# Designing a small binder for a clostridial acyltransferase family protein

How can one small protein cover greasy side chains while also satisfying the charges and backbone groups among them? That is the problem posed by this site on a lecithin retinol acyltransferase family protein from Clostridia, possibly a single domain of it.

Target sequence: MKWVYRECQYGDIIRVKLGSVYHYGIFASEDEVIAFGLPPTAENLKNQQDIKVLATDIDVFSCGNMIETAQLTLNEKRKRQSPDKTVSAARARIGEGSYNLIHNNCEHFVNEIVFGKKISEQELEVRRKWMRFHENKEGL

Starting binder, 80 residues: NPEKLAKDFAEFVKLEPELSAQSILILAVMLGAEVGDDEFIDLLVDVVYEAMKDQFSPEEEKEIKKAIKEIIKENIKKLQ

Backbone model:
């Protein structure tokens, strides 16, 4: 997928860049962006310890930063769930807590909702990348 | 060697430029839980802060690192 500056549409994957990191979400409307946790502003880091799936308006999501929208490839468009199913699945997860933070992060949430992939498969991919990088540094 | 592990974690984060802040935090929680050392958690806080620091003023550094440390420690407790 590519990231572009276009008007957000129902069921879009969106992200914002805060410094050198990203925050991802599902756009339902300007009043409803569903994401895993809040964007990592100074205020949010100081005031919120519990990371969970929540809905905010788009201004809370963006924190005044430019919003990027995912432009899917033809193959990704064929594999993705419909916008309605995507938003319904995201809404169904609102309030889902950090019982296991390893399985419920921003990227894993979006991939499961949009593509129907299980959290464990995507978490394993990030963990595999880390483990392989670490093994190479140790000469294993 | 905790210092080498923290350095390797910092390099990994730089090589993965599209990671979310939450993914970086979760990796820090995992590493902190495995080692279980409060001094190592401070090294992890440094890595997480460095990844996010462009959005903060230098005067906020101590306050932000404290907040990051509390997030990591609280979420390590939830894994146990």
């Amino acid at each position: 997928m590519k990231w572009v500056y276009r008007e957000c549409q129902y069921g879009d994957i969106i992200r914002v860049k805060l410094g050198s990191v990203y925050h991802y979400g599902i756009f339902a409307s300007e009043d409803e962006v569903i994401a895993f946790g809040l964007p990592p502003t100074a205020e949010n880091l100081k005031n919120q310890q519990d990371i969970k799936v929540l809905a905010t308006d788009i201004d809370v999501f963006s924190c005044g930063n430019m919003i990027e929208t995912a432009q899917l490839t033809l193959n990704e468009k064929r594999k993705r769930q419909s916008p309605d199913k995507t938003v319904s699945a995201a809404r169904a997860r609102i309030g889902e807590g950090s019982y296991n933070l390893i399985h419920n992060n921003c990227e894993h949430f979006v991939n499961e909702i949009v593509f129907g992939k299980k959290i464990s498969e995507q978490e394993l991919e990030v963990r595999r990348k880390w483990m392989r990088f670490h093994e190479n540094k140790e000469g294993l | 060697n905790p210092e080498k592990l923290a350095k390797d974690f910092a390099e990994f984060v730089k090589l993965e430029p599209e990671l979310s802040a939450q993914s970086i935090l979760i990796l820090a929680v995992m590493l902190g839980a495995e080692v279980g050392d409060d001094e190592f958690i401070d090294l992890l806080v440094d890595v997480v802060y460095e990844a996010m620091k462009d959005q903060f003023s230098p005067e906020e550094e101590k306050e932000i690192k404290k907040a990051i440390k509390e997030i990591i420690k609280e979420n390590i407790k939830k894994l146990q």

Structures and outcomes here come from computation, not from an assay. Substitutions always refer to the binder. Each design is built on, and compared with, the running best, initially the starting binder.

## Design 1

Problem: Do E18M and E60Y hurt or help predicted binding?

Solution: They hurt greatly. Loop residue E18 originally pairs with target R15, rests on target Y22 and makes a backbone hydrogen bond to target Y24; E60 in helix 4 grazes target A42. Methionine removes a charge and tyrosine adds bulk, but no reliable pose emerges to show which matters.

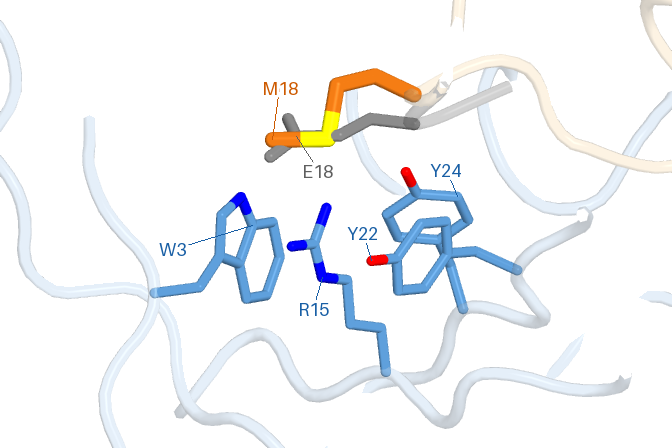
E18M near target W3, R15, Y22 and Y24, with the old side chain gray, the new one orange and target residues blue. The close-ups each come from a single predicted structure, whose polar contacts are dashed; the discussion ignores those that don't recur across predictions.

## Design 2

Problem: How do D54K, F56S and N75W alter the predicted interaction?

Solution: It is diminished. In helix 3, K54 loses aspartate's hydrogen bond to target S20. Loop residue 56 leaves target T41, A42 and L45, probably because serine is too small to cover them. W75 in helix 4 still touches target L101, while the binder's hydrogen bonds to target E107 disappear.

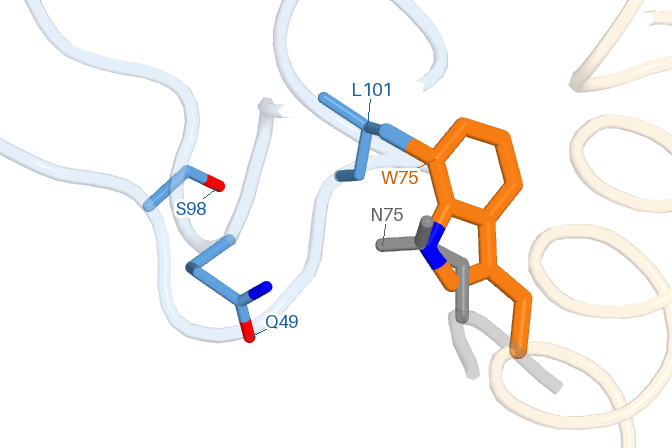
N75W beside target Q49, S98 and L101.

## Design 3

Problem: With F56L and N75V, is the binder predicted to become less sticky?

Solution: Yes, less sticky. Of phenylalanine's three partners, L56 keeps only target A42, and binder A67 loses target L45 and K46. V75 retains target L101. Thinner packing may contribute, though neither substitution is isolated.

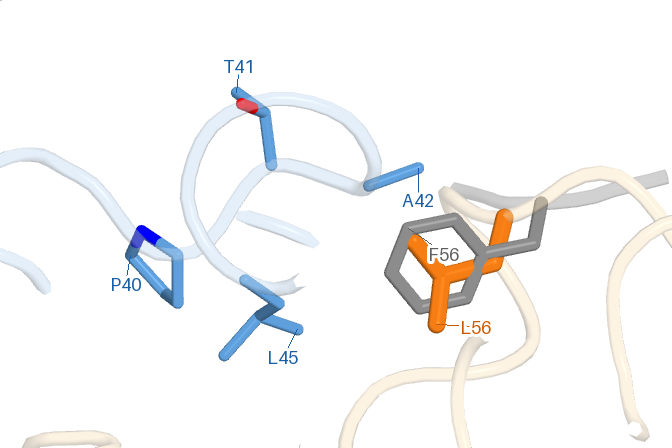
F56L beside target P40, T41, A42 and L45.

## Design 4

Problem: Do F12L, E63N and E70Y hurt or help predicted binding?

Solution: They hurt badly. In the running best, F12 in helix 1 lies against target K129, W130 and F133; in helix 4, E63 pairs with target K46 and E70 brushes target Q49. Removing a ring and an ion pair could be costly, but the new pose is too uncertain to tell.

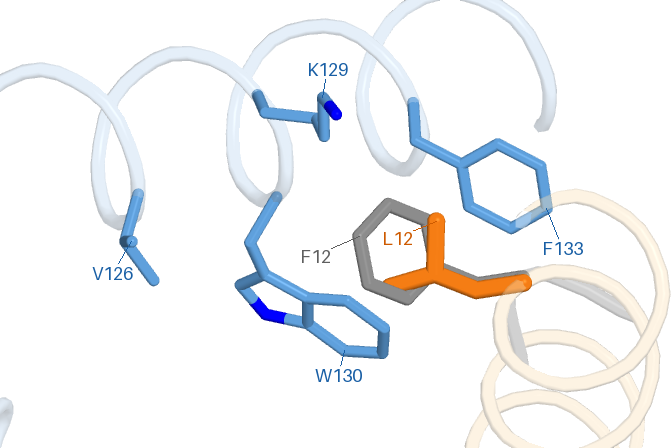
F12L with target V126, K129, W130 and F133.

## Design 5

Problem: How do E16L, I26K and N75L alter the predicted interaction?

Solution: It is essentially unaltered. Loop residue 16 loses its salt bridge to target K129. In helix 2, K26 trades packing on target L101, I102 and N105 for a salt bridge to target E123, while L75 shifts from target L101 to I102. Gains and losses may cancel.

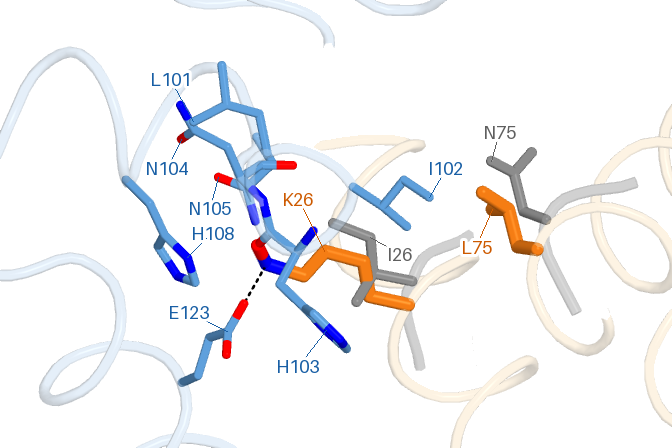
I26K and N75L with target residues including L101, I102, N105 and E123.

## Design 6

Problem: With L15A and E18F, is the binder predicted to become less sticky?

Solution: No, about equally sticky. Shortening residue 15 in helix 1 nearly ends its contact with target F133. F18 cannot pair with target R15 but keeps the packing on target Y22 and the backbone bond to Y24, suggesting that this charge is dispensable.

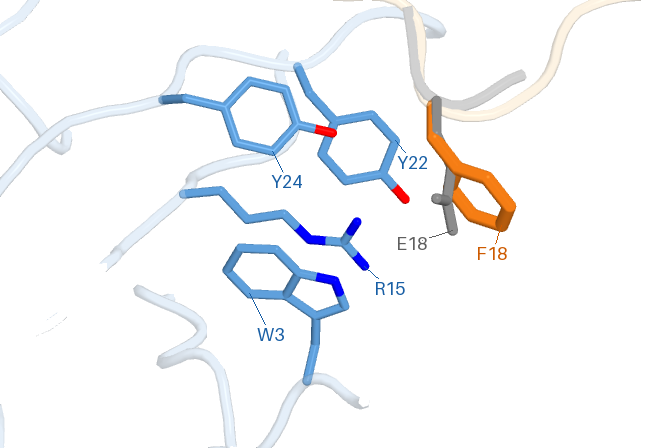
E18F beside target W3, R15, Y22 and Y24.

## Design 7

Problem: Do Q22N and D54G hurt or help predicted binding?

Solution: Neither, appreciably. In helix 2, N22 leaves target C106, hydrogen-bonds to the backbone of target F36 and L38, and packs against target F36 and I51. The shorter amide may thus offset the binder's lost hydrogen bonds, from residue 54 to target S20 and from residues 20 and 23 to target E107.

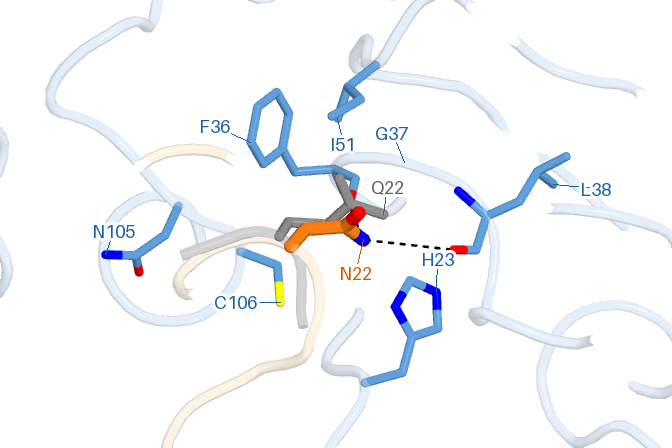
Q22N with target residues including F36, L38, I51 and C106.

## Design 8

Problem: How do E18R and A67I alter the predicted interaction?

Solution: It is sharply diminished, and no dependable pose remains. Arginine puts a positive charge where glutamate paired with target R15. Isoleucine adds bulk in helix 4, where alanine fits against target L45 and K46. Repulsion and crowding are both plausible.

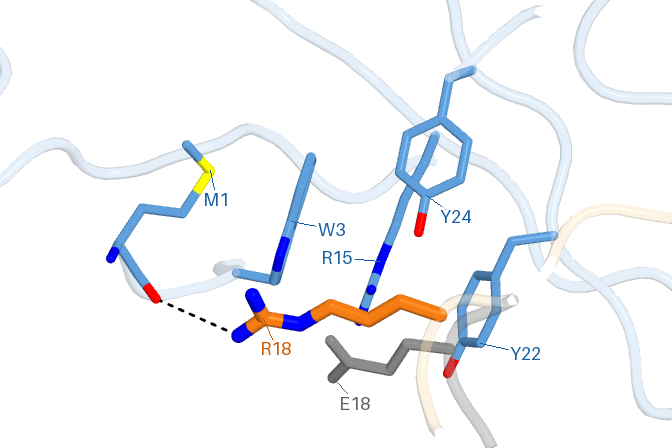
E18R near target M1, W3, R15, Y22 and Y24.

## Design 9

Problem: With E11Y and E18D, is the binder predicted to become less sticky?

Solution: Yes. In helix 1, Y11 keeps target F133 but loses the salt bridge to target K137, and binder K4 parts from target E138. D18 keeps its links to target R15 and Y24 but no longer packs on Y22. Weaker charge pairing along helix 1 may contribute.

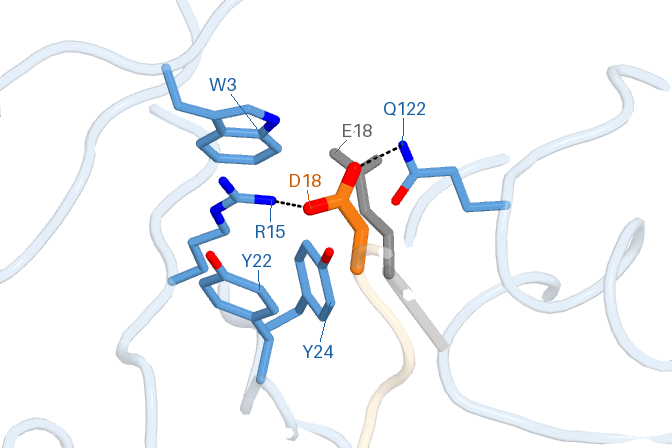
E18D with target W3, R15, Y22, Y24 and Q122.

## Design 10

Problem: Do F9Y, I26E and F56L hurt or help predicted binding?

Solution: Neither, to any clear degree. Y9 in helix 1 preserves the ring contact with target W130. E26 loses target L101, keeps I102 and hydrogen-bonds to target N105. L56 holds target T41 and A42 but not L45. A new salt bridge from binder E60 to target K46 may compensate.

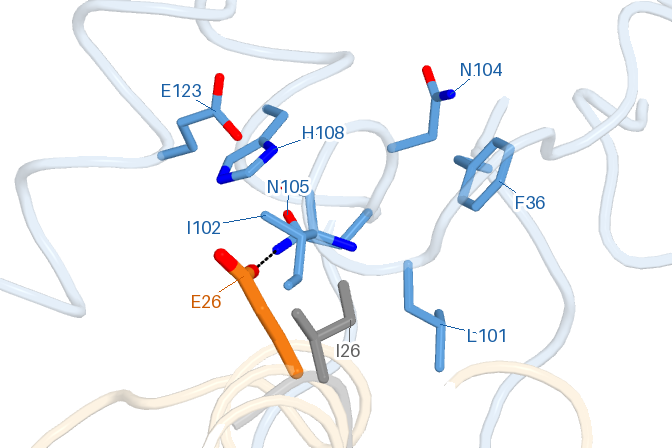
I26E with target residues including L101, I102 and N105.

## Design 11

Problem: How do F9W, E60W and N75S alter the predicted interaction?

Solution: It is greatly diminished. Larger side chains replace F9, against target W130, and E60, beside target A42, while a smaller one replaces N75, against target L101. No trustworthy pose results, although, as in design 1, a large ring at 60 is a suspect.

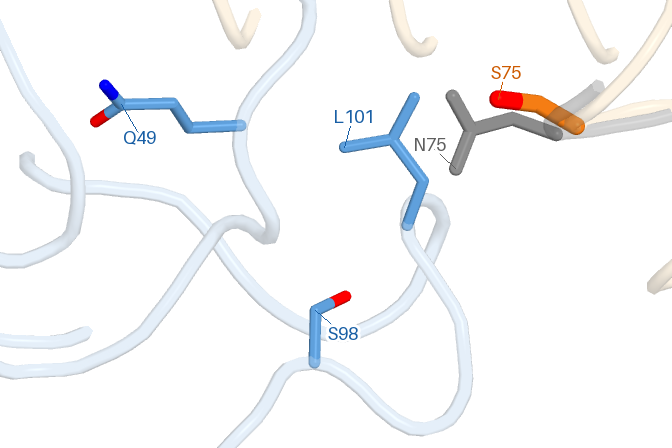
N75S near target Q49, S98 and L101.

## Design 12

Problem: With D8M and I26Y, is the binder predicted to become less sticky?

Solution: Yes, and its placement becomes uncertain. D8 in helix 1 touches target W130 and K137 near the like-charged E138, so methionine might seem a relief. Tyrosine may fit poorly by target L101 and I102, where the flexible K26 and E26 are tolerated, but the cause is unresolved.

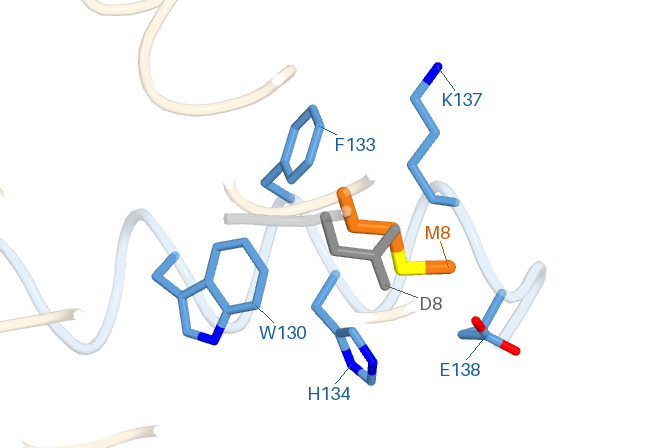
D8M near target W130, F133, H134, K137 and E138.

## Design 13

Problem: Do F9H, E60V and A67N hurt or help predicted binding?

Solution: They hurt. H9 only skims target W130, V60 loses a faint touch on target A42, and N67 no longer rests on target L45 and K46. Polar side chains at 9 and 67 may suit these greasy contacts poorly.

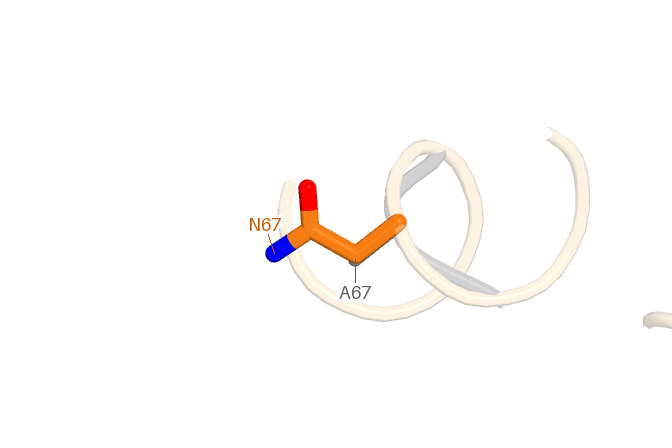
A67N, with the old binder laid onto the new pose and no target residue close enough to draw.

## Design 14

Problem: How do F9W and E18M alter the predicted interaction?

Solution: It is diminished. W9 still lies on target W130, but M18 keeps only the backbone bond to target Y24, and the binder's hydrogen bonds to target E107 vanish. Unlike F18 or D18, methionine holds neither target Y22 nor R15, which may matter.

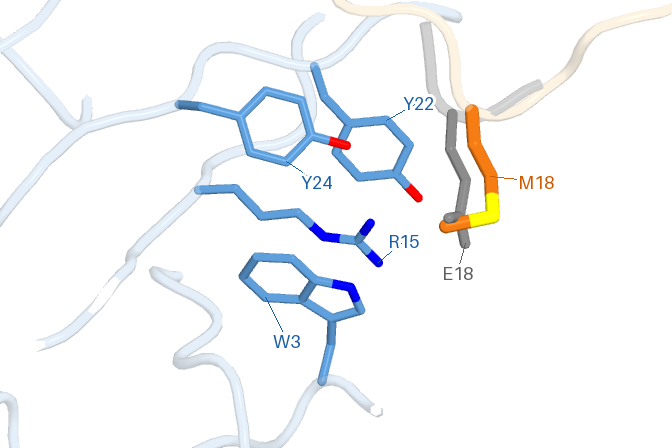
E18M beside target W3, R15, Y22 and Y24.

## Design 15

Problem: With A10V and E70D, is the binder predicted to become less sticky?

Solution: No, about equally sticky. Residue 10 in helix 1 has no lasting target contact in either form, and D70 brushes target Q49 as glutamate does. Such modest changes at the margin probably matter little.

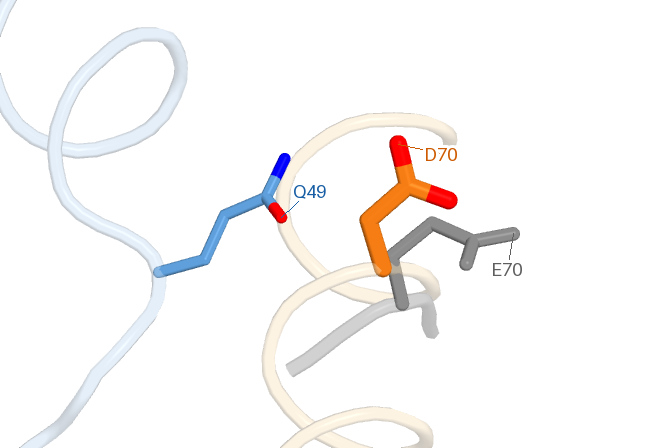
E70D beside target Q49.

## Design 16

Problem: Do L27S and Q55N hurt or help predicted binding?

Solution: They help, and this becomes the running best. In helix 2, S27 gives up leucine's contact with target V126. In helix 3, N55 stays on target L18 and moves its hydrogen bond from the backbone of target P40 to that of G19. Binder N75 gains target I51. Smaller side chains may let the helices settle better, but the contacts offer no clear explanation.

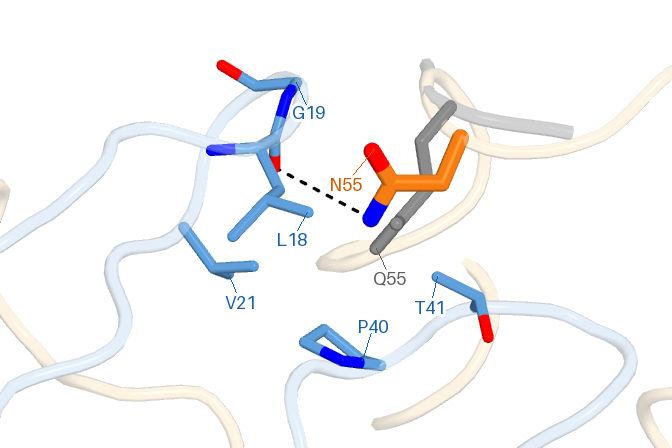
Q55N with target L18, G19, V21, P40 and T41.

## Design 17

Problem: How do V35N and E70N alter the predicted interaction?

Solution: It is enhanced, and both join L27S and Q55N in the running best. Loop residue 35 has no lasting target contact before or after, and residue 70, now uncharged, loses its slight touch on target Q49. The contacts do not account for the gain.

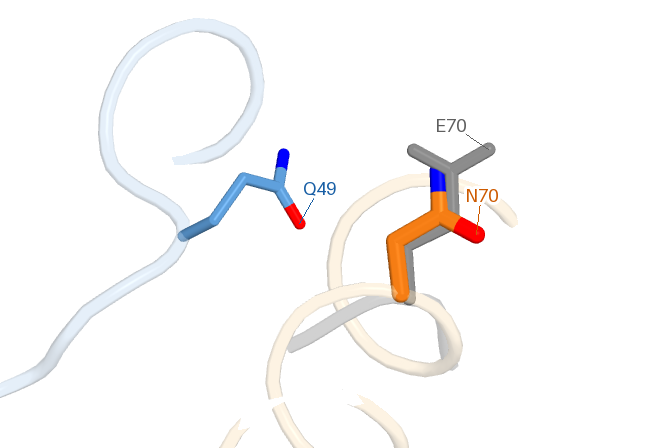
E70N near target Q49.

## Design 18

Problem: With P2Y, E18D and D38E, is the binder predicted to become less sticky?

Solution: No, stickier, and all three are kept. Residues 2 in helix 1 and 38 in helix 3 stay off the target. D18 retains glutamate's contacts and adds packing on target R15; binder S23 gains a bond to the backbone of target E107, and binder L25 reaches target I51. The shorter acid may seat the loop more snugly, but design 9 suggests that context matters.

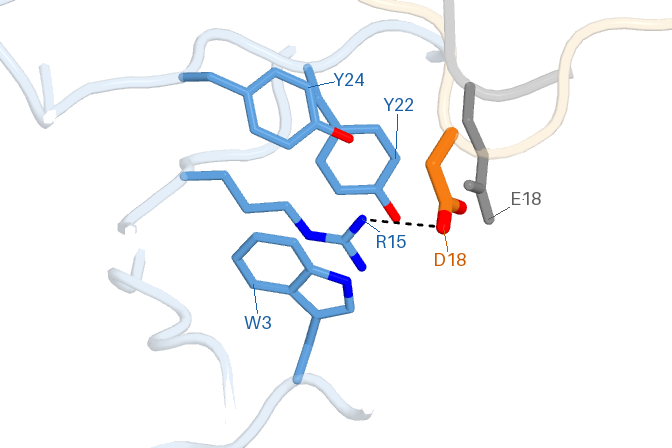
E18D beside target W3, R15, Y22 and Y24.

## What this target wants

Design 18 is the overall best, predicted to bind far better than the start, with a confidently modelled interface. It carries P2Y, E18D, L27S, V35N, D38E, Q55N and E70N.

Final sequence: NYEKLAKDFAEFVKLEPDLSAQSILISAVMLGAENGDEEFIDLLVDVVYEAMKDNFSPEEEKEIKKAIKNIIKENIKKLQ

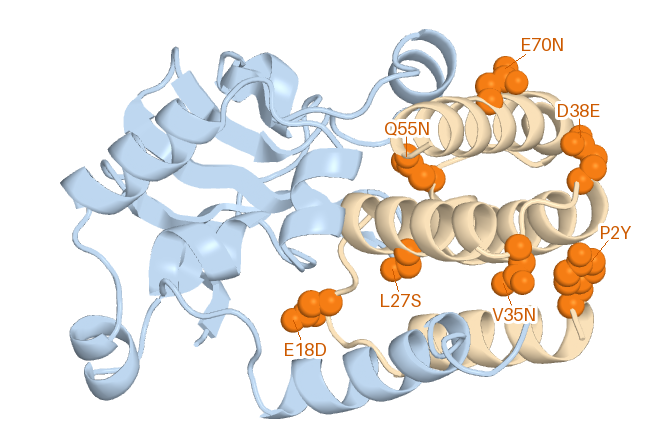
The final complex, with the target pale blue, the binder pale orange and side chains that differ from the start as orange spheres.

The predictions favor a binder whose residues 18 to 21 make backbone hydrogen bonds to target Y22 and Y24. At 18 they favor an acid facing target R15, though phenylalanine is tolerated. Small polar side chains suit 23, near target E107 and H108, and 55, near the target backbone at G19 and P40.

They also favor hydrophobic cover: binder F56 over target T41, A42 and L45, a small A67 against target L45 and K46, I26 and M30 on target I102, and F12 toward the target helix bearing V126. Binder E63 and K78 supply opposite charges for target K46 and D50.

The predictions disfavor arginine or methionine at 18, large rings at 26 or 60, serine at 56, and bulkier replacements for A67. Each appears only alongside other substitutions, so these are cautions rather than isolated effects.